# Side-chain replacements in a nanobody designed against a Rhodanobacter DUF7673 domain-containing protein

Target, the DUF7673 domain-containing protein (possibly a single domain of it): MAIPDLSVIISAPAEHDPTQPTPEELAAMHHLAEVALGNSGQASRCANFLLAWADADSFGAYDPTDIWACDPTVIRDTVTVFGLIARVSECPELLDPTIRDELAAIATKWRR

Starting nanobody, numbered sequentially along the chain, as is the target: EVQLVESGGGLVQAGGSLRLSCVASGITYISIRLAWYRQPPGNERDWVATISYGVTRYADSVKGRFTVSRDNAKNTLYLQMNSLEPEDTATYYCWDKNRRIWGQGTLVTVSS

Folding the sequences together gives this model.
Amino acid sequence: MAIPDLSVIISAPAEHDPTQPTPEELAAMHHLAEVALGNSGQASRCANFLLAWADADSFGAYDPTDIWACDPTVIRDTVTVFGLIARVSECPELLDPTIRDELAAIATKWRR
Amino acid sequence: EVQLVESGGGLVQAGGSLRLSCVASGITYISIRLAWYRQPPGNERDWVATISYGVTRYADSVKGRFTVSRDNAKNTLYLQMNSLEPEDTATYYCWDKNRRIWGQGTLVTVSS
């Protein structure tokens, strides 16, 4: 059994605070919000995902099979944001205050 | 340190009105997920109203009589209470759902 080469591991310093979103995660959040405000057939699916994270008590839970009706880019971004949720147990407004106006618009559009 | 401070409570006759305020300090901006609760004397704390991303919800017992709102410029949450009844007598608390902090409470007494 080969022992891993630790010099490869040590040579790559951490670039990100693990308690904060990465640029990719932030981009995924905002792309899903943009889709949710749009007119595509998957807009409600993106809204369901984001609103459940934002406030499931107010907006309902997310059905993970909603992802089956989404385009590959939305699927990738949904998985990316779910990874963020799993890594940092925090609501979207506290992770990125700039999402709050978009989420408010989504909540109004998809009022339940 | 983030603190929530309620005010506007007092003694009011049945059928009257009061407006409660909840001011947040120690932060740049109040949470977008806020609620009002009340605790009648000798009873448990009951949910009254929620404002989350601009969407409001109310307990059945107060619907049509109470209105929750927020003023972002003043960093303040409001509860407008109309047509007050003796059963509305309670200590009223604001609740920040994101940060999971309570205010100190303000007493409302409705006399017949």

All structures and changes in binding described here were computed, not measured.

## Trial 1: Ser31Phe and Ile32Lys

Both replacements lay in CDR1 of the starting design, the initial reference. Ser31 only grazed target Glu93, whereas Ile32 hydrogen-bonded to it through the backbone and packed against both it and target Arg100. The pair was predicted to weaken binding. No reliable pose emerged, so crowding by phenylalanine and repulsion between lysine and target Arg100 remained only possible explanations.

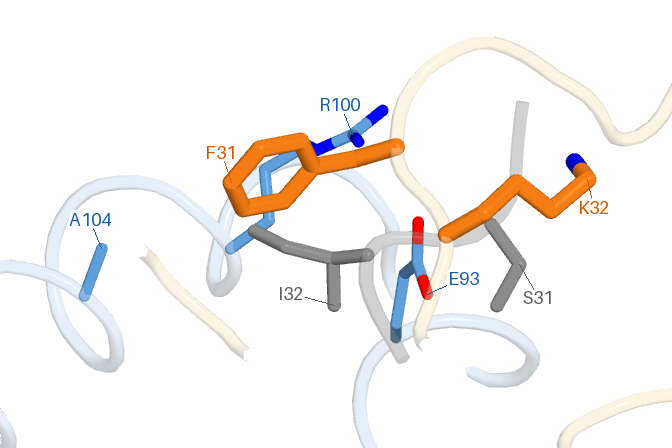
Ser31Phe and Ile32Lys laid onto the reference pose near target Glu93, Arg100 and Ala104, with old side chains gray, new ones orange and target residues blue. These views use one predicted model apiece and draw its polar contacts as dashes; the text follows the consensus of the predictions, so the two can differ.

## Trial 2: Tyr29Ile and Tyr53His

Tyr29 in CDR1 rested on target Arg100, and Tyr53 in CDR2 lay against a hydrophobic patch of target Ala54, Phe59, Leu103 and Ala104. Replacing both was expected to reduce affinity. The variant could not be placed with confidence. Smaller side chains may have covered these surfaces less well, though neither replacement could be singled out.

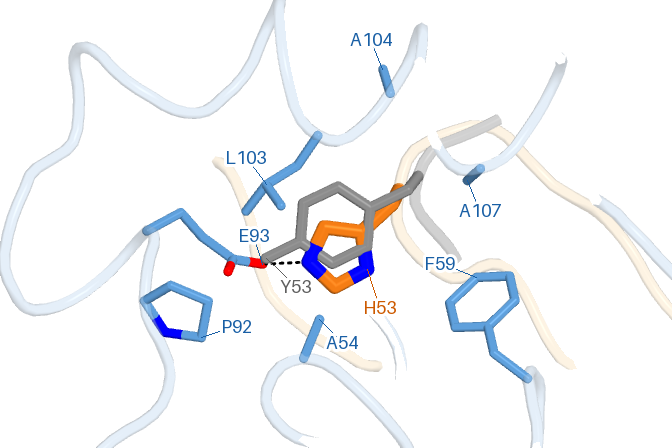
Tyr53His with target Ala54, Phe59, Glu93, Leu103 and Ala104.

## Trial 3: Ile30Asn and Lys97Tyr

Ile30 in CDR1 made marginal contact with target Glu93 and Arg100, while Lys97 in CDR3 formed a salt bridge with target Asp55. Weaker binding was predicted, and the pose was uncertain. Tyrosine cannot supply the charge for that bridge, a plausible cost, but the asparagine may also have contributed.

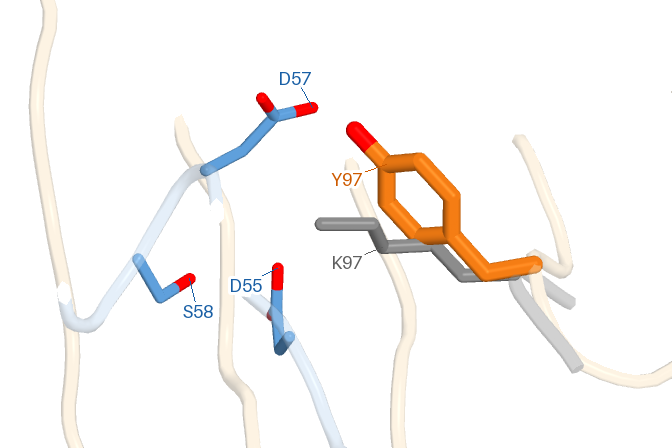
Lys97Tyr beside target Asp55, Asp57 and Ser58.

## Trial 4: Ile32Lys and Tyr53Leu

Ile32 lay against target Glu93 and Arg100, and Tyr53 covered the patch around target Phe59. Together the replacements were expected to reduce affinity, and no dependable complex was obtained. Leucine kept hydrophobic character but gave up the ring and hydroxyl. Because lysine at 32 had also featured in trial 1, either change could have been responsible.

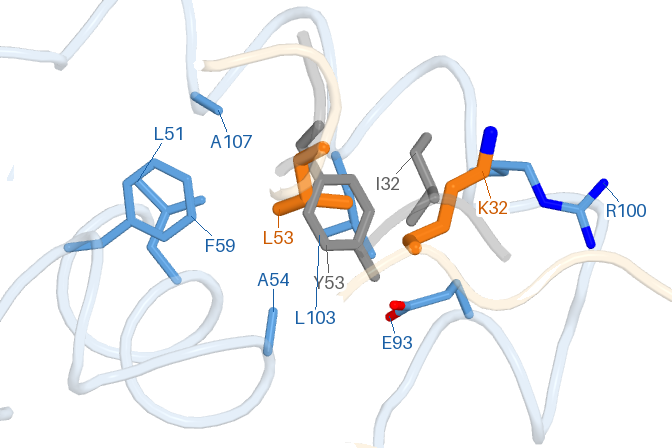
Ile32Lys and Tyr53Leu among target Ala54, Phe59, Glu93, Arg100 and Leu103.

## Trial 5: Ile32Asp and Arg33Lys

Next to Ile32, which touched target Glu93 and Arg100, Arg33 hydrogen-bonded to the backbone of target Ala54 and made packing and salt-bridge contacts with target Asp55. Predicted binding was essentially unchanged.

Asp32 formed a salt bridge with target Arg100 but sat near the like charge of Glu93 and lost the backbone bond, effects that may have cancelled. Lys33 kept the arginine's contacts except the salt bridge. Binder Tyr53 gained a hydrogen bond to target Glu93, and binder Lys97 a bridge to target Asp57.

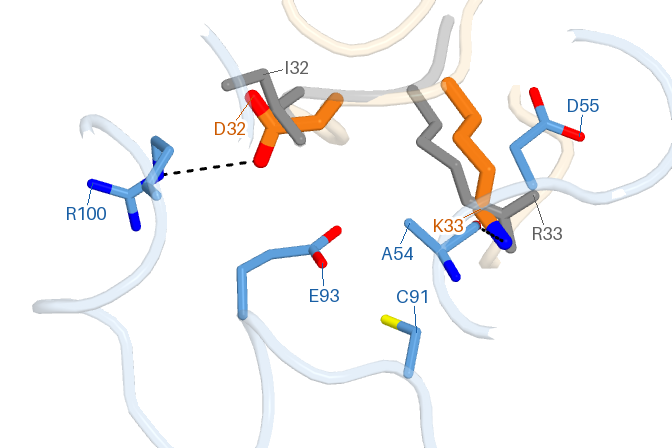
Ile32Asp and Arg33Lys with target Ala54, Asp55, Glu93 and Arg100.

## Trial 6: Asn98Phe

Asn98 in CDR3 packed against target Cys91 and Leu94 and hydrogen-bonded to target Glu93. Phenylalanine here was predicted to weaken binding. The model gave no trustworthy pose, but a large, rigid ring may simply have been too bulky for the space.

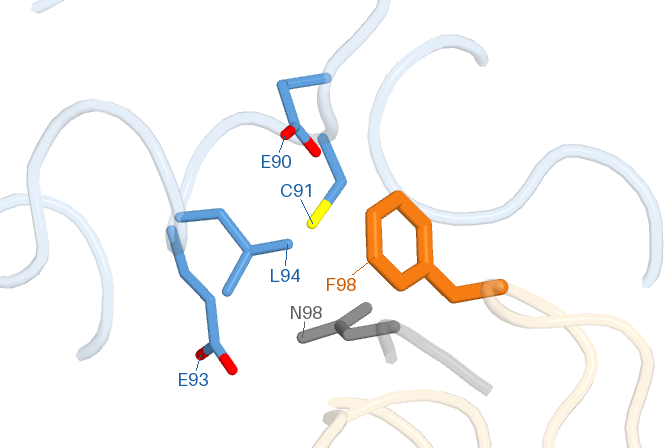
Asn98Phe near target Glu90, Cys91, Glu93 and Leu94.

## Trial 7: Arg33Lys and Arg57Thr

Arg33 engaged target Ala54 and Asp55, and Arg57 in CDR2 packed on and hydrogen-bonded to target Ser58. Affinity was expected to stay about the same.

Lys33 again lacked the salt bridge but reached target Cys91, while Thr57 made no persistent contact. Binder Tyr53 gained its hydrogen bond to target Glu93, and binder Ile32 lost its backbone bond to that residue. The Ser58 contact appeared dispensable, unless gains elsewhere masked its loss.

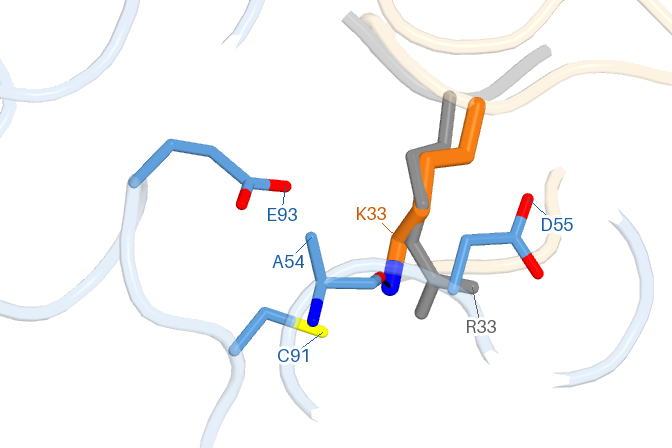
Arg33Lys with target Ala54, Asp55, Cys91 and Glu93.

## Trial 8: Arg33Tyr and Arg57Gln

The same arginines, Arg33 at target Ala54 and Asp55 and Arg57 at target Ser58, were replaced with neutral residues. This was predicted to weaken binding and left the placement in doubt. Since threonine had been tolerated at 57, suspicion fell more on the uncharged ring at 33, although the pair was not separated.

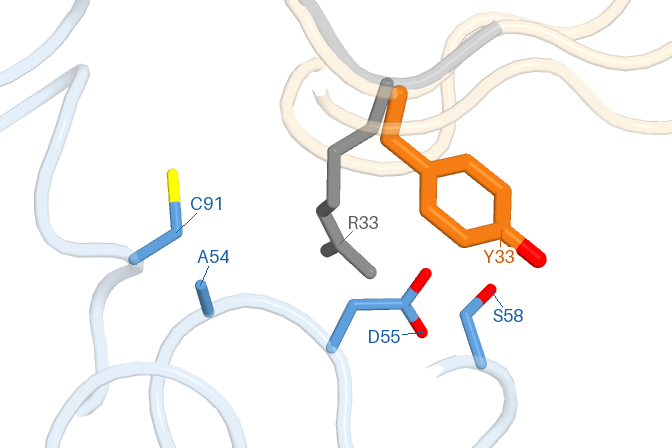
Arg33Tyr beside target Ala54, Asp55, Ser58 and Cys91.

## Trial 9: Ile32Ser and Arg33Lys

Ile32 packed on target Glu93 and Arg100, with a backbone bond to Glu93, and Arg33 bridged to target Asp55. The pair was expected to enhance affinity, and this variant became the reference.

Ser32 kept the backbone bond and added a side-chain hydrogen bond to target Glu93, as did binder Tyr53. Lys33 still contacted target Ala54 and Asp55, without the bridge. The variant differed from that of trial 5 only at 32, suggesting that a small, neutral hydroxyl suited the glutamate better than a carboxylate did.

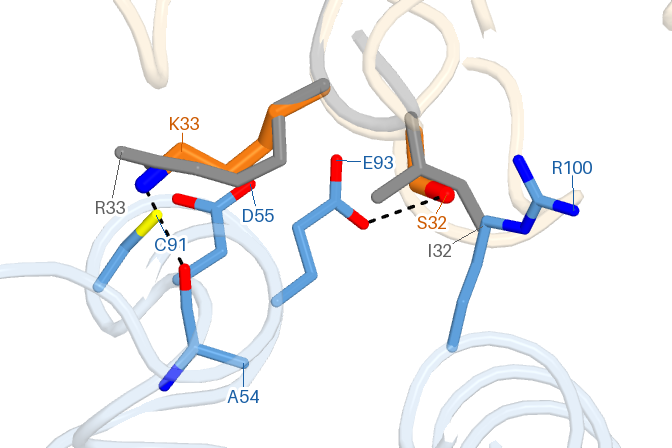
Ile32Ser and Arg33Lys with target Ala54, Asp55, Glu93 and Arg100.

## Trial 10: Val55Ile and Asn98Ala

In the new reference, Val55 in CDR2 touched target Phe59, while Asn98 packed on target Cys91, Glu93 and Leu94 and hydrogen-bonded to Glu93. These replacements were predicted to strengthen binding greatly, and both were carried forward.

The longer Ile55 reached target Ala107 as well as Phe59. Ala98 retained only the Leu94 contact, and binder Lys33 now packed on target Cys91. Fuller hydrophobic packing at 55 and less crowding at 98 were both plausible causes, and the credit could not be divided.

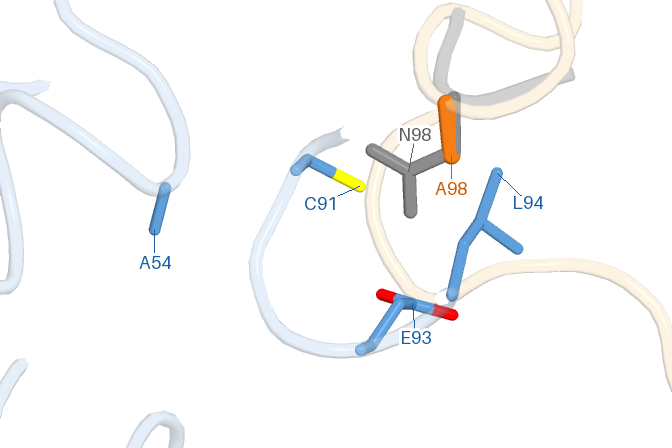
Asn98Ala near target Ala54, Cys91, Glu93 and Leu94.

## Trial 11: Tyr53His and Ala98Leu

Tyr53 now both covered the target's hydrophobic patch and hydrogen-bonded to its Glu93, while Ala98 touched target Leu94. A large reduction in affinity was expected for this pair.

His53 lost target Ala104 and the Glu93 bond. Leu98 touched target Cys91, Glu93 and Leu94, but binder Ser32 lost its backbone bond to Glu93 and binder Arg99 its packing on Leu94. Added bulk at 98 may have displaced neighbouring contacts while the smaller ring underfilled the patch.

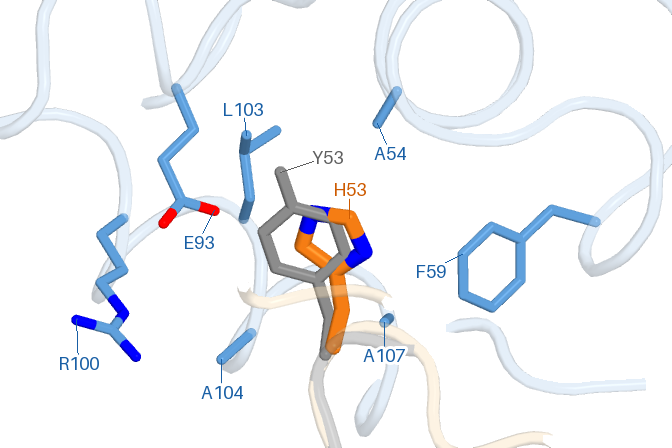
Tyr53His among target Ala54, Phe59, Glu93, Leu103 and Ala104.

## Trial 12: Ser31Gly and Lys33Asp

Ser31 only brushed target Glu93, whereas Lys33 bonded to the backbone of target Ala54 and packed on target Asp55 and Cys91. The prediction was for weaker binding.

Asp33 lost the Ala54 and Cys91 contacts and placed a negative charge beside target Asp55, a likely source of repulsion. Gly31 remained peripheral but could have loosened the loop.

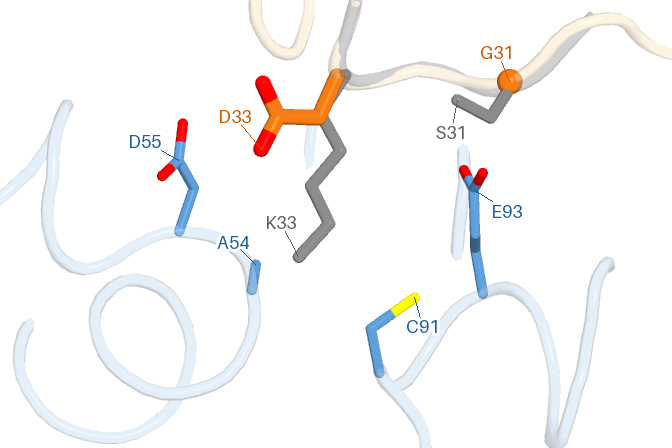
Ser31Gly and Lys33Asp with target Ala54, Asp55, Cys91 and Glu93.

## Trial 13: Ser31Gly and Arg100Ser

Ser31 lay at the margin of target Glu93, and the binder's own Arg100, in CDR3, hydrogen-bonded to the backbone of target Ser89. Shortening both was expected to reduce affinity.

Neither new residue held a steady contact. Binder Ser32 also lost its hydrogen bonds to target Glu93, although binder Lys33 gained a salt bridge there. Glycine may have unsettled CDR1, but the lost Ser89 bond was another possible cause.

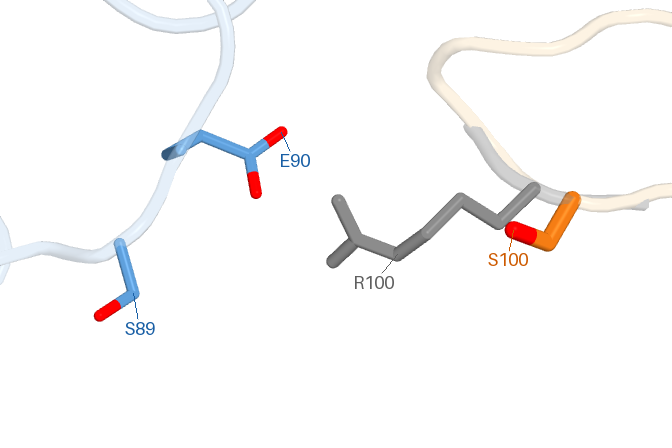
Binder Arg100Ser near target Ser89 and Glu90.

## Trial 14: Tyr29Arg

Tyr29 packed against target Arg100. Arginine in its place was predicted to strengthen binding, and the variant became the reference.

Arg29 kept that packing and formed a salt bridge with target Asp101. The new ion pair apparently outweighed the nearby like charge of target Arg100.

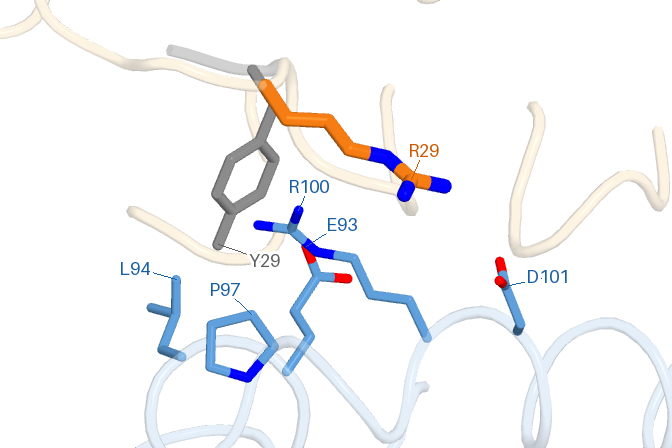
Tyr29Arg with target Pro97, Arg100 and Asp101.

## Trial 15: Arg57His

Arg57 packed on target Ser58 and hydrogen-bonded to it. Histidine was expected to make little difference to affinity, and the reference was kept.

His57 preserved the packing without the hydrogen bond, and binder Ile55 lost a contact it had acquired with target Arg111. As in trial 7, the bond to Ser58 seemed to contribute little.

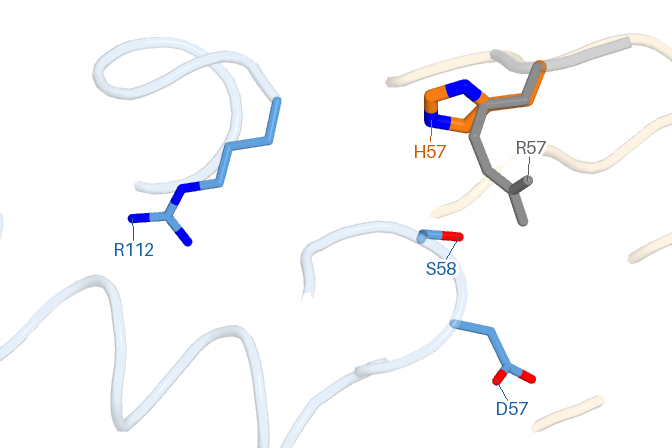
Arg57His beside target Asp57, Ser58 and Arg112.

## Trial 16: Tyr53Lys

Tyr53 lay on target Ala54, Phe59, Leu103 and Ala104, with a hydrogen bond to target Glu93. This single replacement was predicted to weaken binding sharply, and no credible pose was found. A flexible, charged chain was probably a poor substitute for a ring that both covered a nonpolar surface and carried a hydroxyl to the glutamate.

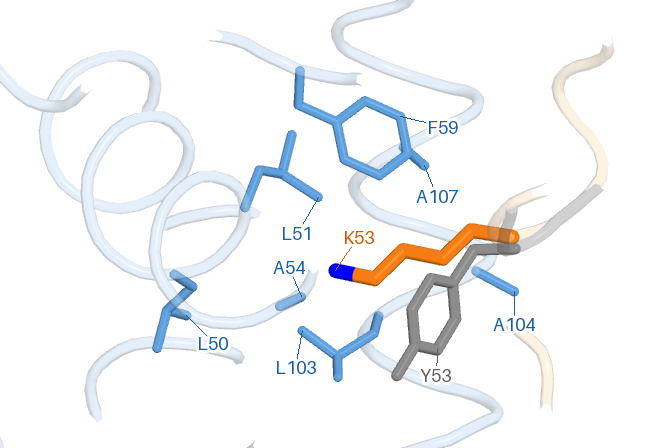
Tyr53Lys laid onto the reference pose among target Ala54, Phe59, Leu103 and Ala104.

## Trial 17: Ser52Glu and Ile55Glu

In CDR2, Ser52 hydrogen-bonded to target Asp55 and touched target Phe59, while Ile55 packed on target Phe59, Ala107 and Arg111. The glutamates were expected to reduce affinity greatly, and the binding geometry was unresolved. Glu52 could have repelled target Asp55, and Glu55 would have brought charge onto a largely nonpolar surface.

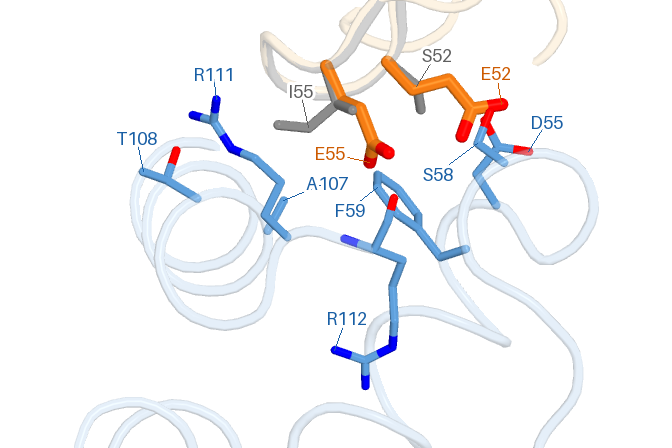
Ser52Glu and Ile55Glu laid onto the reference pose near target Asp55, Phe59, Ala107 and Arg111.

## Trial 18: Lys33Arg and Tyr53Phe

Lys33 contacted target Ala54, Asp55 and Cys91, and Tyr53 linked the target's hydrophobic patch to its Glu93. Although both replacements were conservative, much weaker binding was predicted.

Arg33 regained the salt bridge to target Asp55 but lost Cys91. Phe53 kept the packing without the Glu93 hydrogen bond, binder Ser31 gained a bond to that glutamate, and binder Arg57 left target Ser58. The missing hydroxyl may have mattered, but these contacts did not fully explain so large a change.

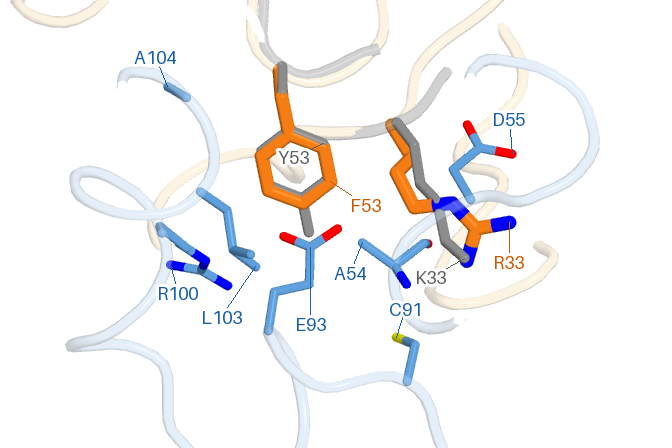
Lys33Arg and Tyr53Phe with target Ala54, Asp55, Cys91, Glu93 and Leu103.

## Trial 19: Lys33Tyr and Thr50Ser

Lys33 bonded to the backbone of target Ala54 and packed on target Asp55 and Cys91, whereas Thr50 in CDR2 scarcely reached target Ser58. Affinity was expected to fall substantially.

Tyr33 kept only the packing on target Asp55, and Ser50 stayed marginal. In line with trials 8 and 12, losing the positive side chain at 33 seemed the likelier cause, though it was not isolated.

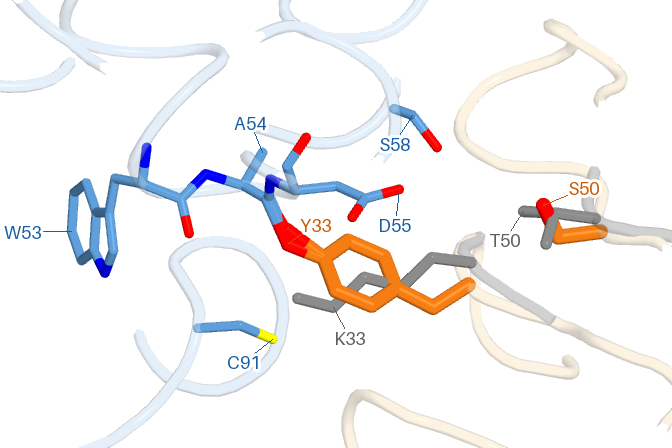
Lys33Tyr and Thr50Ser near target Ala54, Asp55, Ser58 and Cys91.

## Final design

The best design was that of trial 14, carrying Tyr29Arg, Ile32Ser, Arg33Lys, Val55Ile and Asn98Ala. It had a confidently modelled interface and was predicted to bind far more strongly than the starting nanobody.

Final sequence: EVQLVESGGGLVQAGGSLRLSCVASGITRISSKLAWYRQPPGNERDWVATISYGITRYADSVKGRFTVSRDNAKNTLYLQMNSLEPEDTATYYCWDKARRIWGQGTLVTVSS

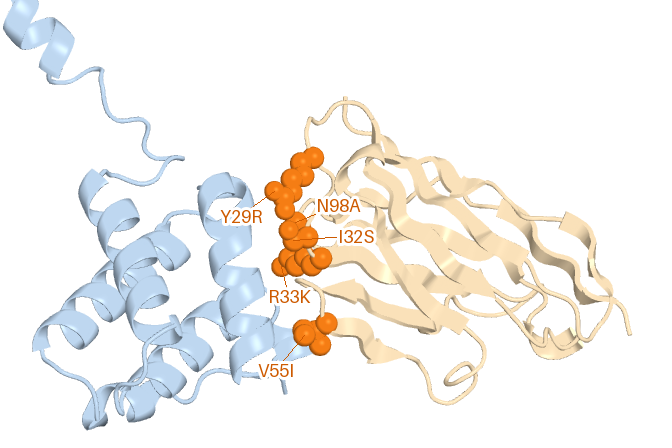
The final complex, with the target pale blue, the binder pale orange and side chains that differ from the start shown as orange spheres.

## What the predictions favored

The predictions favored hydrophobic cover from CDR2, with binder Tyr53 over target Ala54, Phe59, Leu103 and Ala104, and binder Ile55 spanning target Phe59 and Ala107. Every variant lacking Tyr53 was expected to bind more weakly, although only lysine was tried alone.

Around this patch, the favored side chains matched the target's acidic residues. Hydroxyls from binder Ser32 and Tyr53 met target Glu93, binder Ser52 and Lys97 engaged target Asp55, and binder Arg29 reached target Asp101. Lysine at binder position 33 fitted among target Ala54, Asp55 and Cys91. Position 98 appeared to need a small residue against target Leu94, whereas 57 tolerated threonine or histidine.

The changes to avoid, mostly inferred from paired replacements, were acidic residues facing target Asp55, charge at binder positions 53 and 55, lysine at 32, tyrosine at 33, glycine at 31 and bulk at 98.